# Reading a nanobody interface on a polyketide cyclase

The target is a polyketide cyclase from the Terrabacteria group, possibly a single domain of it, and the binder is a nanobody.

Target sequence: METTIEYAVHTGDRRTAMELAGAALRSDGHRVDALPGSIVAEAGSRLLTVLLGALVHPGREYRRYELVVSTAGGRSTLTLRHADHGPAVAGGTIGAARRQEHWRRVTGSVERSLRSAGLLVGRVER

Starting nanobody: QVQLQESGGGLVQPGGSLTLSCAASGYGLITYADGWFRQAPGKENEGVAAIIVSDGSTTYADSVKGRFTISRDNAKDTVYLRMNSLKPEDTAIYYCASERYYSTSPDRNLYWGQGTQVTVSS

Structure prediction before any mutation:
Amino acid sequence: METTIEYAVHTGDRRTAMELAGAALRSDGHRVDALPGSIVAEAGSRLLTVLLGALVHPGREYRRYELVVSTAGGRSTLTLRHADHGPAVAGGTIGAARRQEHWRRVTGSVERSLRSAGLLVGRVER
Amino acid sequence: QVQLQESGGGLVQPGGSLTLSCAASGYGLITYADGWFRQAPGKENEGVAAIIVSDGSTTYADSVKGRFTISRDNAKDTVYLRMNSLKPEDTAIYYCASERYYSTSPDRNLYWGQGTQVTVSS
Repeated sequence: METTIEYAVHTGDRRTAMELAGAALRSDGHRVDALPGSIVAEAGSRLLTVLLGALVHPGREYRRYELVVSTAGGRSTLTLRHADHGPAVAGGTIGAARRQEHWRRVTGSVERSLRSAGLLVGRVER
Repeated sequence: QVQLQESGGGLVQPGGSLTLSCAASGYGLITYADGWFRQAPGKENEGVAAIIVSDGSTTYADSVKGRFTISRDNAKDTVYLRMNSLKPEDTAIYYCASERYYSTSPDRNLYWGQGTQVTVSS
């Protein structure tokens, strides 16, 4: 079940917003790859997550996100989503809760960064 | 690409010892962690042990703690599983796994060996 969040900014701010979002993701402990119009952020370990399941430490639990910018008129939207490609479902209910906590932390970190810089004009979570 | 080849499996009596090794071929990738998994007939795949390359830290399944030791020779790009005090319950196909990445990408990928049979029987 994929969850997404959209951050709206003015189009003139889109480059700065992506840079701030990337920096927020790096500061939050992710390995970040910034491409034109997109960012991939990854953390934790695939191997340890599969091996330990419910017992994996939250900091070592594997997660991957993608942030993509799209533009319509004077608005640009930064869309953040889970970017796992068929991850093993590990840890059952405990694992699902950890993944949701990671999501809340990541989405909050990006939001705070954009808001603190005065760039955030709207936000929608789906 | 990376290919992983396990060796060292075989038939051993209860209480005996075996050492498995897993050699990697195909350079250009950096190893984050190596591990061992096993699958007994009719059972799900089970994590056995893992080692993180950067600090040498290890993790073991409760069922093997104190009996199995994972280690790695970084120069040979080879991971080992020393198995002592073997029990019939340890009978399984053992698979090595390796989590690796290119220094130019955040993407980490998990690679698997083809497996080696360990049979513990009287």

Every structure and binding outcome here is a computer prediction rather than a measurement. Residues are numbered sequentially along each chain, without an antibody numbering scheme.

The nanobody starts out against a leucine-rich target helix. Its Phe37, Ile52 and Thr59 cover the target's Leu48, Val50, Leu51 and Leu52, while its Tyr32, Glu99 and Leu110 gather near the helix's beginning. In CDR3, Pro106 through Arg108 reach across to the target's charged strands.

Each design edits the incumbent, meaning the best binder so far.

## Design 1

The edit is alanine in place of Gly35, a CDR1 residue that only grazes the target's Leu47. This binder is predicted to underperform the incumbent by a wide margin. No reliable pose emerges. The faint original contact does not explain that, though there may be no room for even a methyl group.

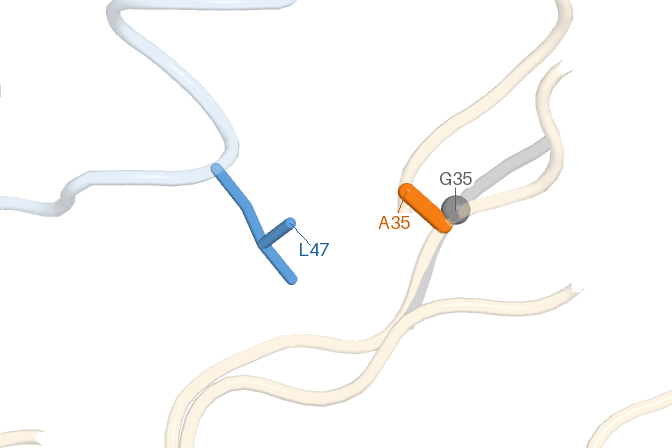
Alanine in place of Gly35 near Leu47, with the old side chain gray, the new one orange and target residues blue, as in every close-up. The close-ups each come from a single predicted structure, whose polar contacts are dashed; the text counts only contacts that most of the models share.

## Design 2

Valine goes in place of Ala33 (CDR1), which brushes the target's Leu47, and threonine in place of Arg108 (CDR3). The arginine lies against the target's Arg31 despite their shared charge and makes backbone hydrogen bonds involving Glu42, Gly44 and Arg46.

The variant is predicted to bind much worse, and its placement is uncertain. Short, branched threonine might disturb that network, but valine could also be responsible.

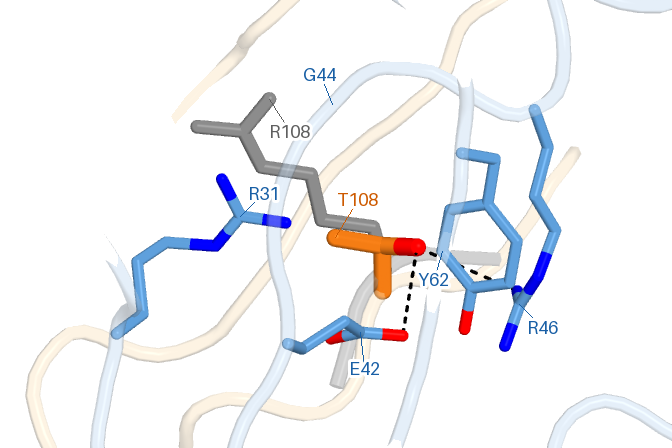
Threonine in place of Arg108, with the target's Arg31, Glu42, Gly44 and Arg46.

## Design 3

This design puts isoleucine in place of Asp34 (CDR1) and valine in place of Ala50 (CDR2). Both old residues skim the target's Leu47, and Ala50 also skims Leu48 and Leu51.

With these edits, we expect looser binding. The binder's Val50 now presses against all three leucines while Ile34 stays marginal, but Arg108 loses its backbone hydrogen bond to the target's Glu42. Extra packing may come at the cost of fit elsewhere.

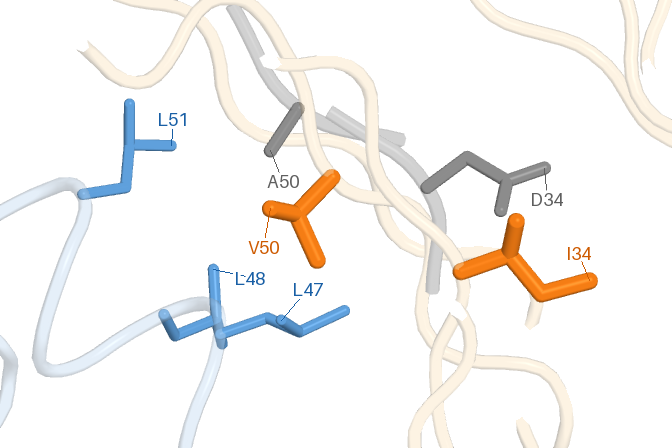
Valine in place of Ala50 and isoleucine in place of Asp34, with the target's Leu47, Leu48 and Leu51.

## Design 4

Leucine goes in place of Tyr32 (CDR1), which rests on the target's Ser45 and hydrogen-bonds to Arg60. Serine goes in place of Ala97 (CDR3), which hardly reaches the target's Leu47.

This variant loses predicted affinity and has no dependable pose. Losing the aromatic ring is one possible cause, and adding a hydroxyl near a leucine is another.

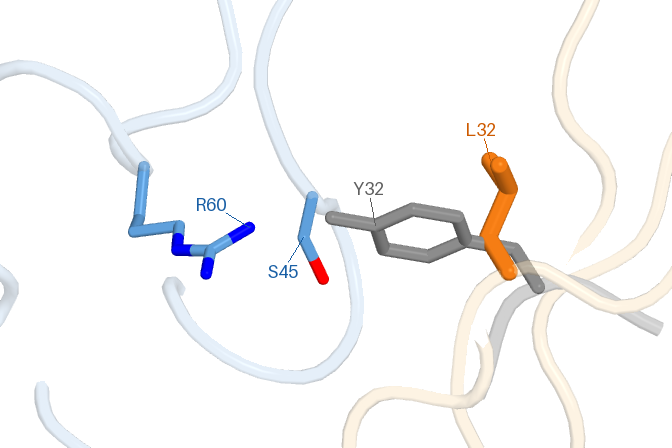
Leucine in place of Tyr32, with the target's Ser45 and Arg60.

## Design 5

Both edits fall in CDR3: tyrosine in place of Ser98, at the fringe of the target's Leu47, and isoleucine in place of Pro106, which sits on the target's Arg31 and Asp33.

The predicted effect is much weaker binding, with no convincing pose. Both side chains grow, so crowding is plausible at either site.

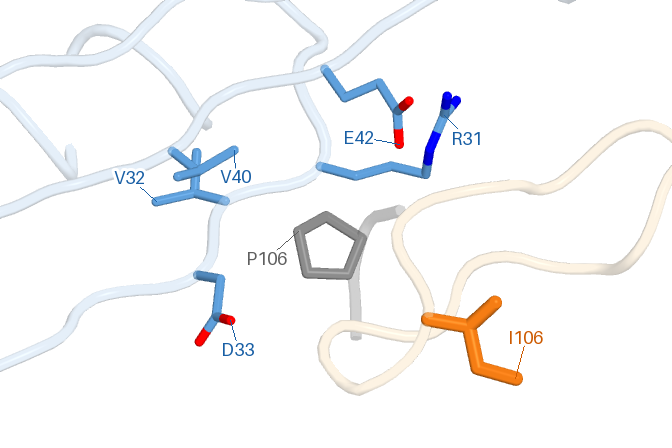
Isoleucine in place of Pro106, overlaid on the earlier pose, with the target's Arg31, Val32 and Asp33.

## Design 6

The edit is serine in place of Asp107 in CDR3. The aspartate forms a salt bridge with the target's Arg64 and a backbone hydrogen bond with Glu42, whose negative charge lies close to its own.

This binder is predicted to outperform the incumbent, and it takes over. Ser107 makes little contact with Glu42, and the neighboring Pro106 now also meets the target's Val32. Relieving the repulsion probably outweighs losing the salt bridge.

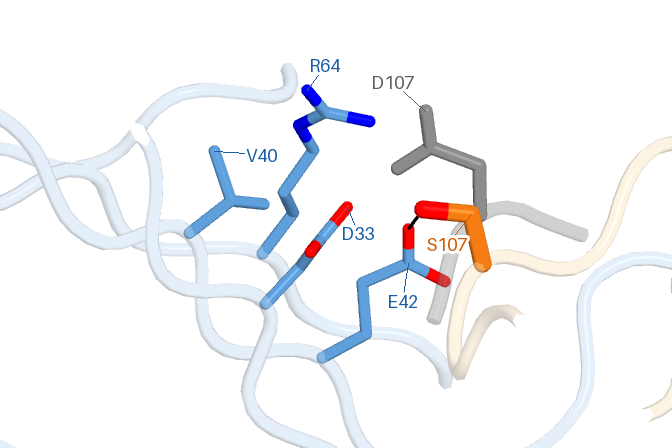
Serine in place of Asp107, with the target's Glu42 and Arg64.

## Design 7

Proline goes in place of Leu110, a CDR3 residue nestled against the target's Arg46 and Leu47. The variant is predicted to bind far worse. It cannot be placed with confidence, perhaps because proline both shortens the nonpolar reach and constrains the backbone.

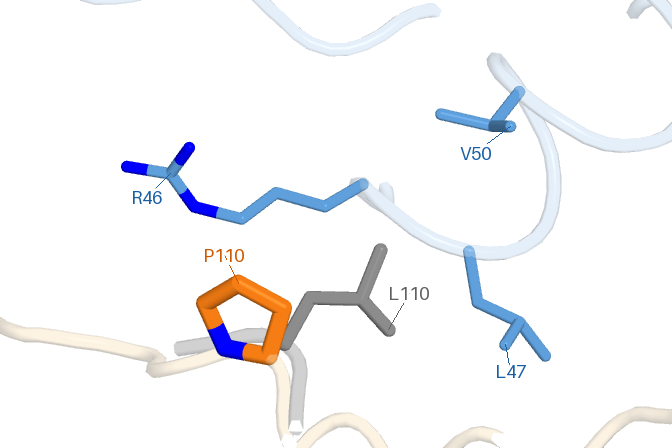
Proline in place of Leu110, overlaid on the earlier pose, with the target's Arg46, Leu47 and Val50.

## Design 8

Arginine goes in place of Ser107, which grazes the target's Glu42, and glutamine in place of Arg108, which lies on the target's Arg31 and makes a backbone hydrogen bond with Arg46.

Introducing both, we expect much looser binding. Arg107 brings positive charge near the target's Arg64. Gln108 keeps the Arg31 contact but bonds to Glu42 instead of Arg46, and Pro106 loses a backbone bond to Arg31. Repulsion and a shifted loop may outweigh a new salt bridge from the binder's Asp55 to the target's Arg60.

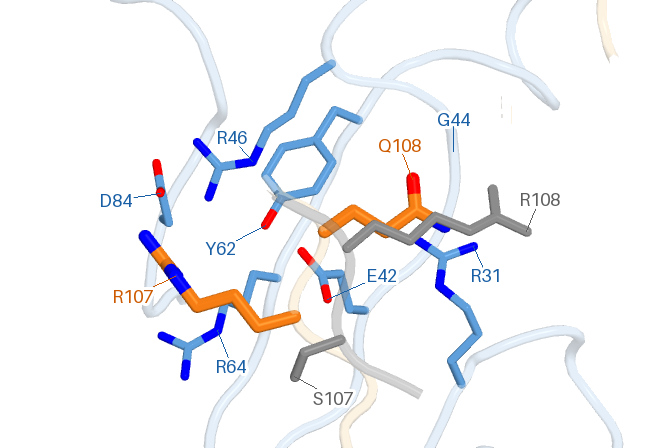
Arginine in place of Ser107 and glutamine in place of Arg108, with the target's Arg31, Glu42, Arg46 and Arg64.

## Design 9

This design has tryptophan in place of Tyr32, which now just rests on the target's Ser45, and alanine in place of Pro106, which covers the target's Arg31 through Asp33 and hydrogen-bonds to Arg31 through its backbone.

The variant gains predicted affinity and becomes the incumbent. Trp32 spreads across Ser45, Leu48 and Arg60. Ala106 adds a backbone hydrogen bond to Asp33, plausibly using the amide hydrogen that proline lacks, and the binder's Ser105 also bonds to Asp33. Either edit, or both, could explain the gain.

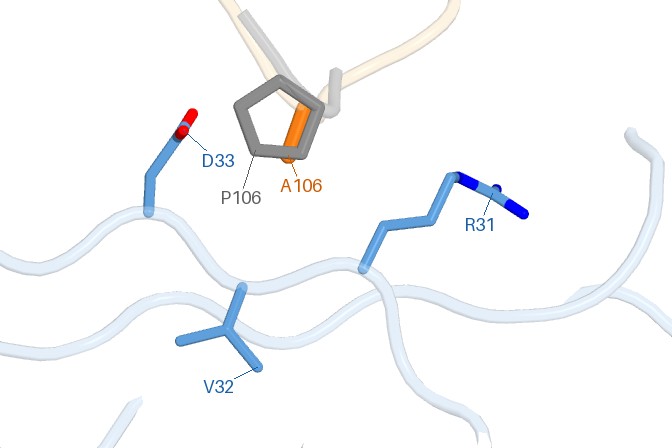
Alanine in place of Pro106, with the target's Arg31, Val32 and Asp33.

## Design 10

The edit is arginine in place of Gly35, still in faint contact with the target's Leu47. The computed effect is far weaker binding.

The nanobody adopts a different pose, with Arg35 hydrogen-bonding to the backbone of the target's Val50 and Leu51 and leaning on Leu52. Together with the alanine result, this suggests the original pose has no space for a side chain here.

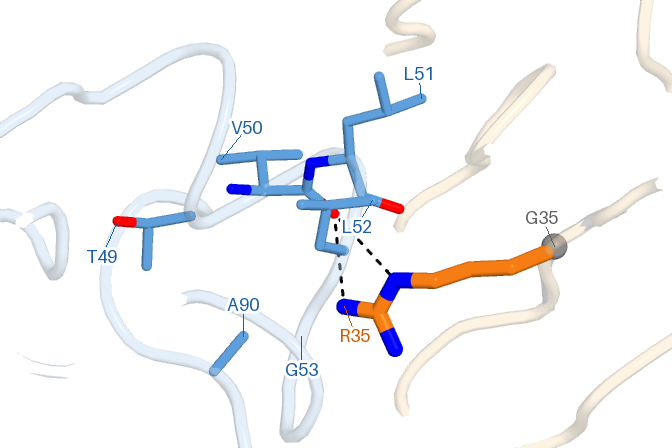
Arginine in place of Gly35, with the old binder overlaid on the new pose, near the target's Val50, Leu51 and Leu52.

## Design 11

Glycine goes in place of Glu99, and threonine in place of Ser107, which now hydrogen-bonds to the target's Arg64. Glu99, in CDR3, lies along the target's Ser45, Arg46 and Leu47, hydrogen-bonding to the serine and to the backbone of the other two.

This binder is predicted to fall far short of the incumbent and has no settled pose. A carboxylate suits the free amide groups at a helix's beginning, so its removal is the likelier cause, though threonine may contribute.

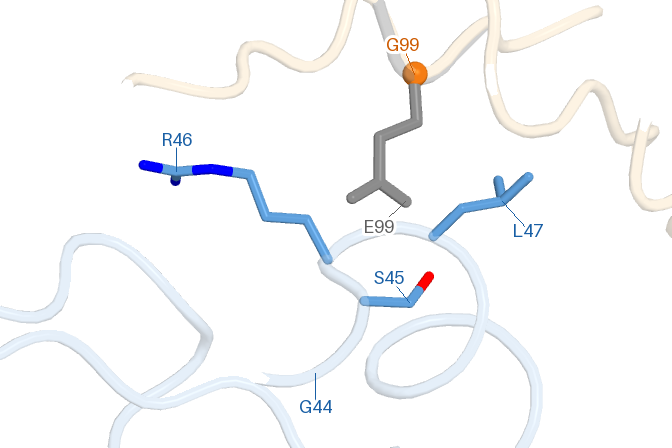
Glycine in place of Glu99, overlaid on the earlier pose, with the target's Ser45, Arg46 and Leu47.

## Design 12

Arginine goes in place of Ser107, the partner of the target's Arg64, and glutamine in place of Asn109, a CDR3 residue brushing the target's Arg46.

The variant is predicted to bind worse. Arg107 lies against Glu42 but again approaches Arg64, Gln109 finds no consistent partner, and the binder's Phe37 loses a contact with the target's Leu47. Between opposite charges, either charge at position 107 probably meets some repulsion.

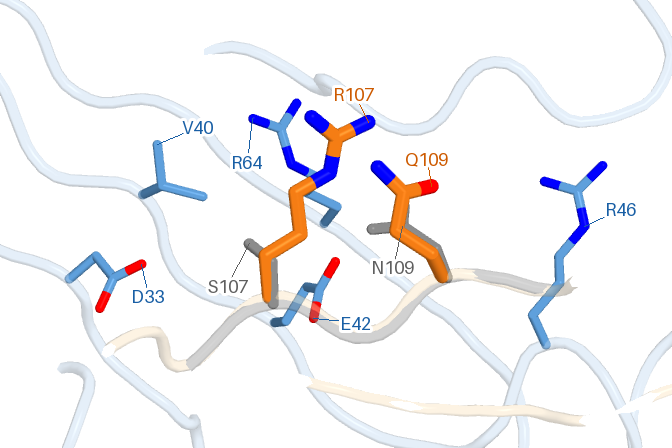
Arginine in place of Ser107 and glutamine in place of Asn109, with the target's Glu42, Arg46 and Arg64.

## Design 13

The edit is isoleucine in place of Leu110, which sits against the target's Arg46 and Leu47. If we introduce it, we expect much looser binding.

Ile110 touches the same two residues, so the contacts do not account for the loss. Branching closer to the backbone may spoil the fit.

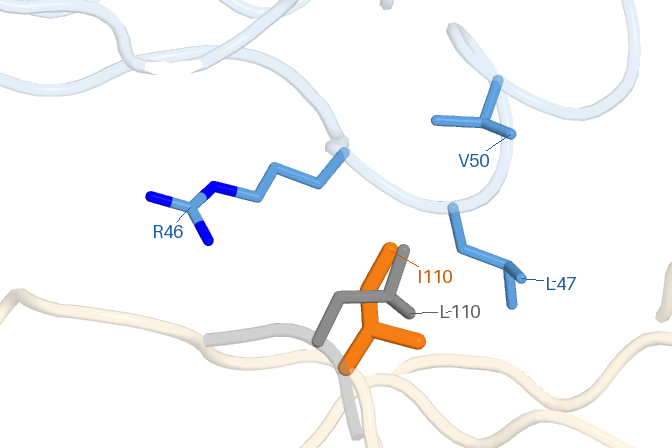
Isoleucine in place of Leu110, with the target's Arg46, Leu47 and Val50.

## Design 14

Isoleucine goes in place of Thr59 (CDR2), which touches the target's Leu52, and tyrosine in place of Asn109, at the edge of the target's Arg46.

This variant gains predicted affinity and replaces the incumbent. Ile59 settles against Leu48 and Leu51, while Tyr109 remains peripheral. Exchanging a hydroxyl for hydrocarbon beside leucines is the more evident explanation, although neither edit is tested alone.

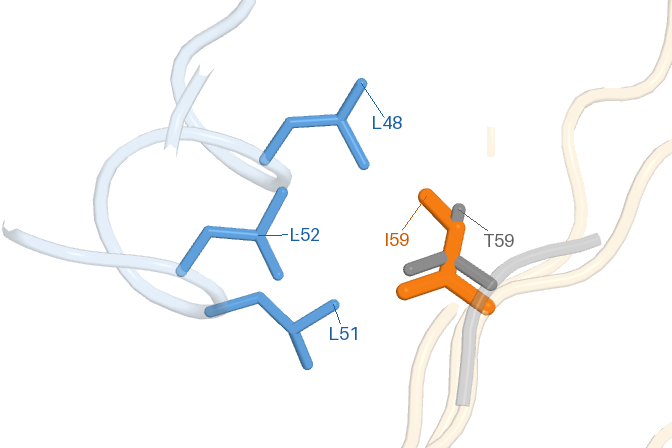
Isoleucine in place of Thr59, with the target's Leu48, Leu51 and Leu52.

## Design 15

Tryptophan goes in place of Ala50, which skims the target's Leu47, Leu48 and Leu51. Glutamate goes in place of Arg108, which lies on the target's Arg31 and makes backbone bonds with Glu42 and Arg46.

The expected effect is much weaker binding, and no trustworthy pose appears. Glutamate might attract Arg31 but could also repel Glu42, and tryptophan may be too bulky for the helix face.

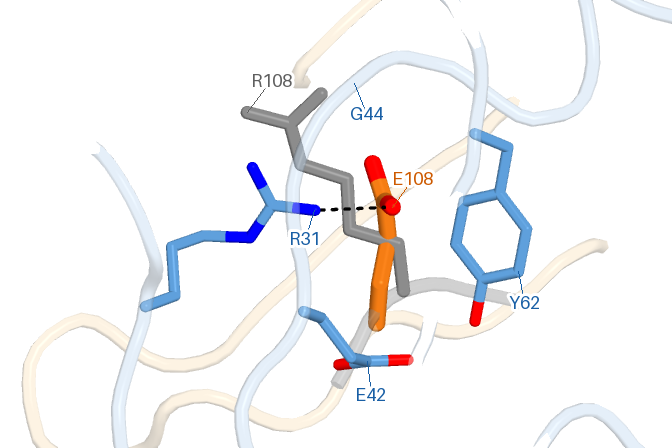
Glutamate in place of Arg108, with the target's Arg31, Glu42 and Gly44.

## Design 16

This design combines arginine in place of Gly35, beside the target's Leu47, with phenylalanine in place of Leu110, against Arg46 and Leu47.

It is predicted to underperform the incumbent badly, and its pose is unresolved. Arg35 was already costly alone, so we learn little about phenylalanine.

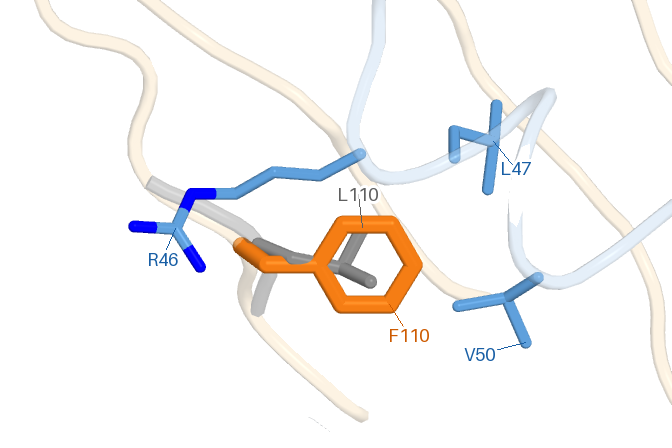
Phenylalanine in place of Leu110, overlaid on the earlier pose, with the target's Arg46, Leu47 and Val50.

## Design 17

The edit is tryptophan in place of Ala106, which covers the target's Arg31 through Asp33 and makes backbone hydrogen bonds with both of those residues.

The variant is predicted to bind worse. Trp106 gives up the Asp33 bond and the Val32 contact, and Ser107 loses its bond to the target's Arg64. The large ring probably keeps the loop from lying close to the strand.

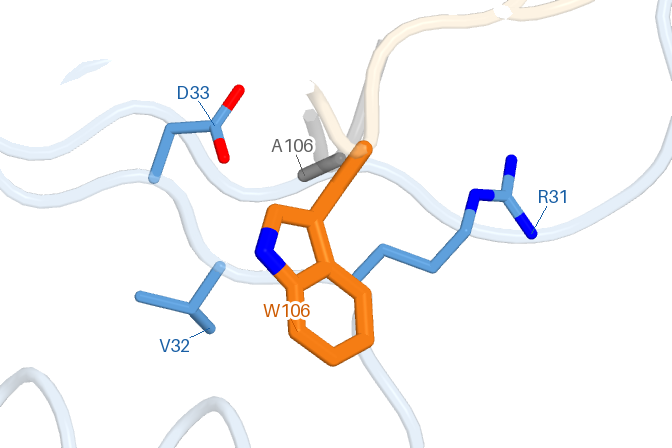
Tryptophan in place of Ala106, with the target's Arg31, Val32 and Asp33.

## What this target wants

Design 14 is the best overall, with a confidently modelled interface and far better predicted binding than the start. It carries Trp32, Ile59, Ala106, Ser107 and Tyr109.

Final nanobody: QVQLQESGGGLVQPGGSLTLSCAASGYGLITWADGWFRQAPGKENEGVAAIIVSDGSTIYADSVKGRFTISRDNAKDTVYLRMNSLKPEDTAIYYCASERYYSTSASRYLYWGQGTQVTVSS

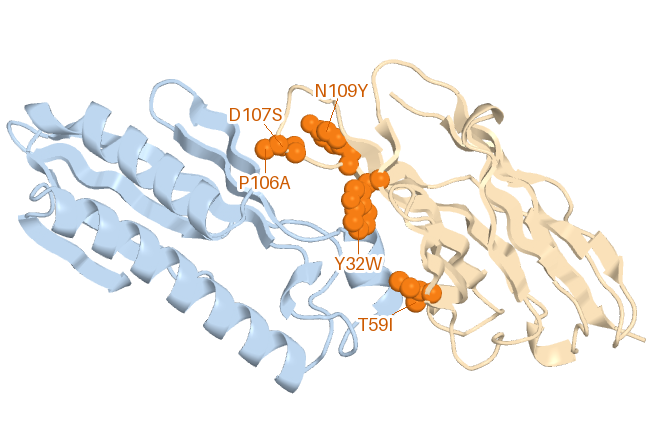
The final complex, with the target pale blue, the binder pale orange and side chains that differ from the start as orange spheres.

On the target's helix, the predictions favor well-fitted nonpolar cover. The binder's Trp32 meets Ser45 and Leu48, Ile59 meets Leu48 and Leu51, Phe37 meets Val50 and Leu51, and Trp112 meets Val50. At the helix's beginning, they favor keeping the binder's Glu99 for hydrogen bonding and Leu110 for its shape.

Along the target's strands, they favor small, neutral binder residues: Ser105 and Ala106 against the stretch from Arg31 to Asp33, and Ser107 between Glu42 and Arg64. The binder's Arg108 appears worth keeping, though it is never edited alone.

The predictions argue against a side chain at binder position 35, bulk at 106, charge at 107, and proline or isoleucine at 110. Less certainly, they also disfavor enlarging the binder's Ala50.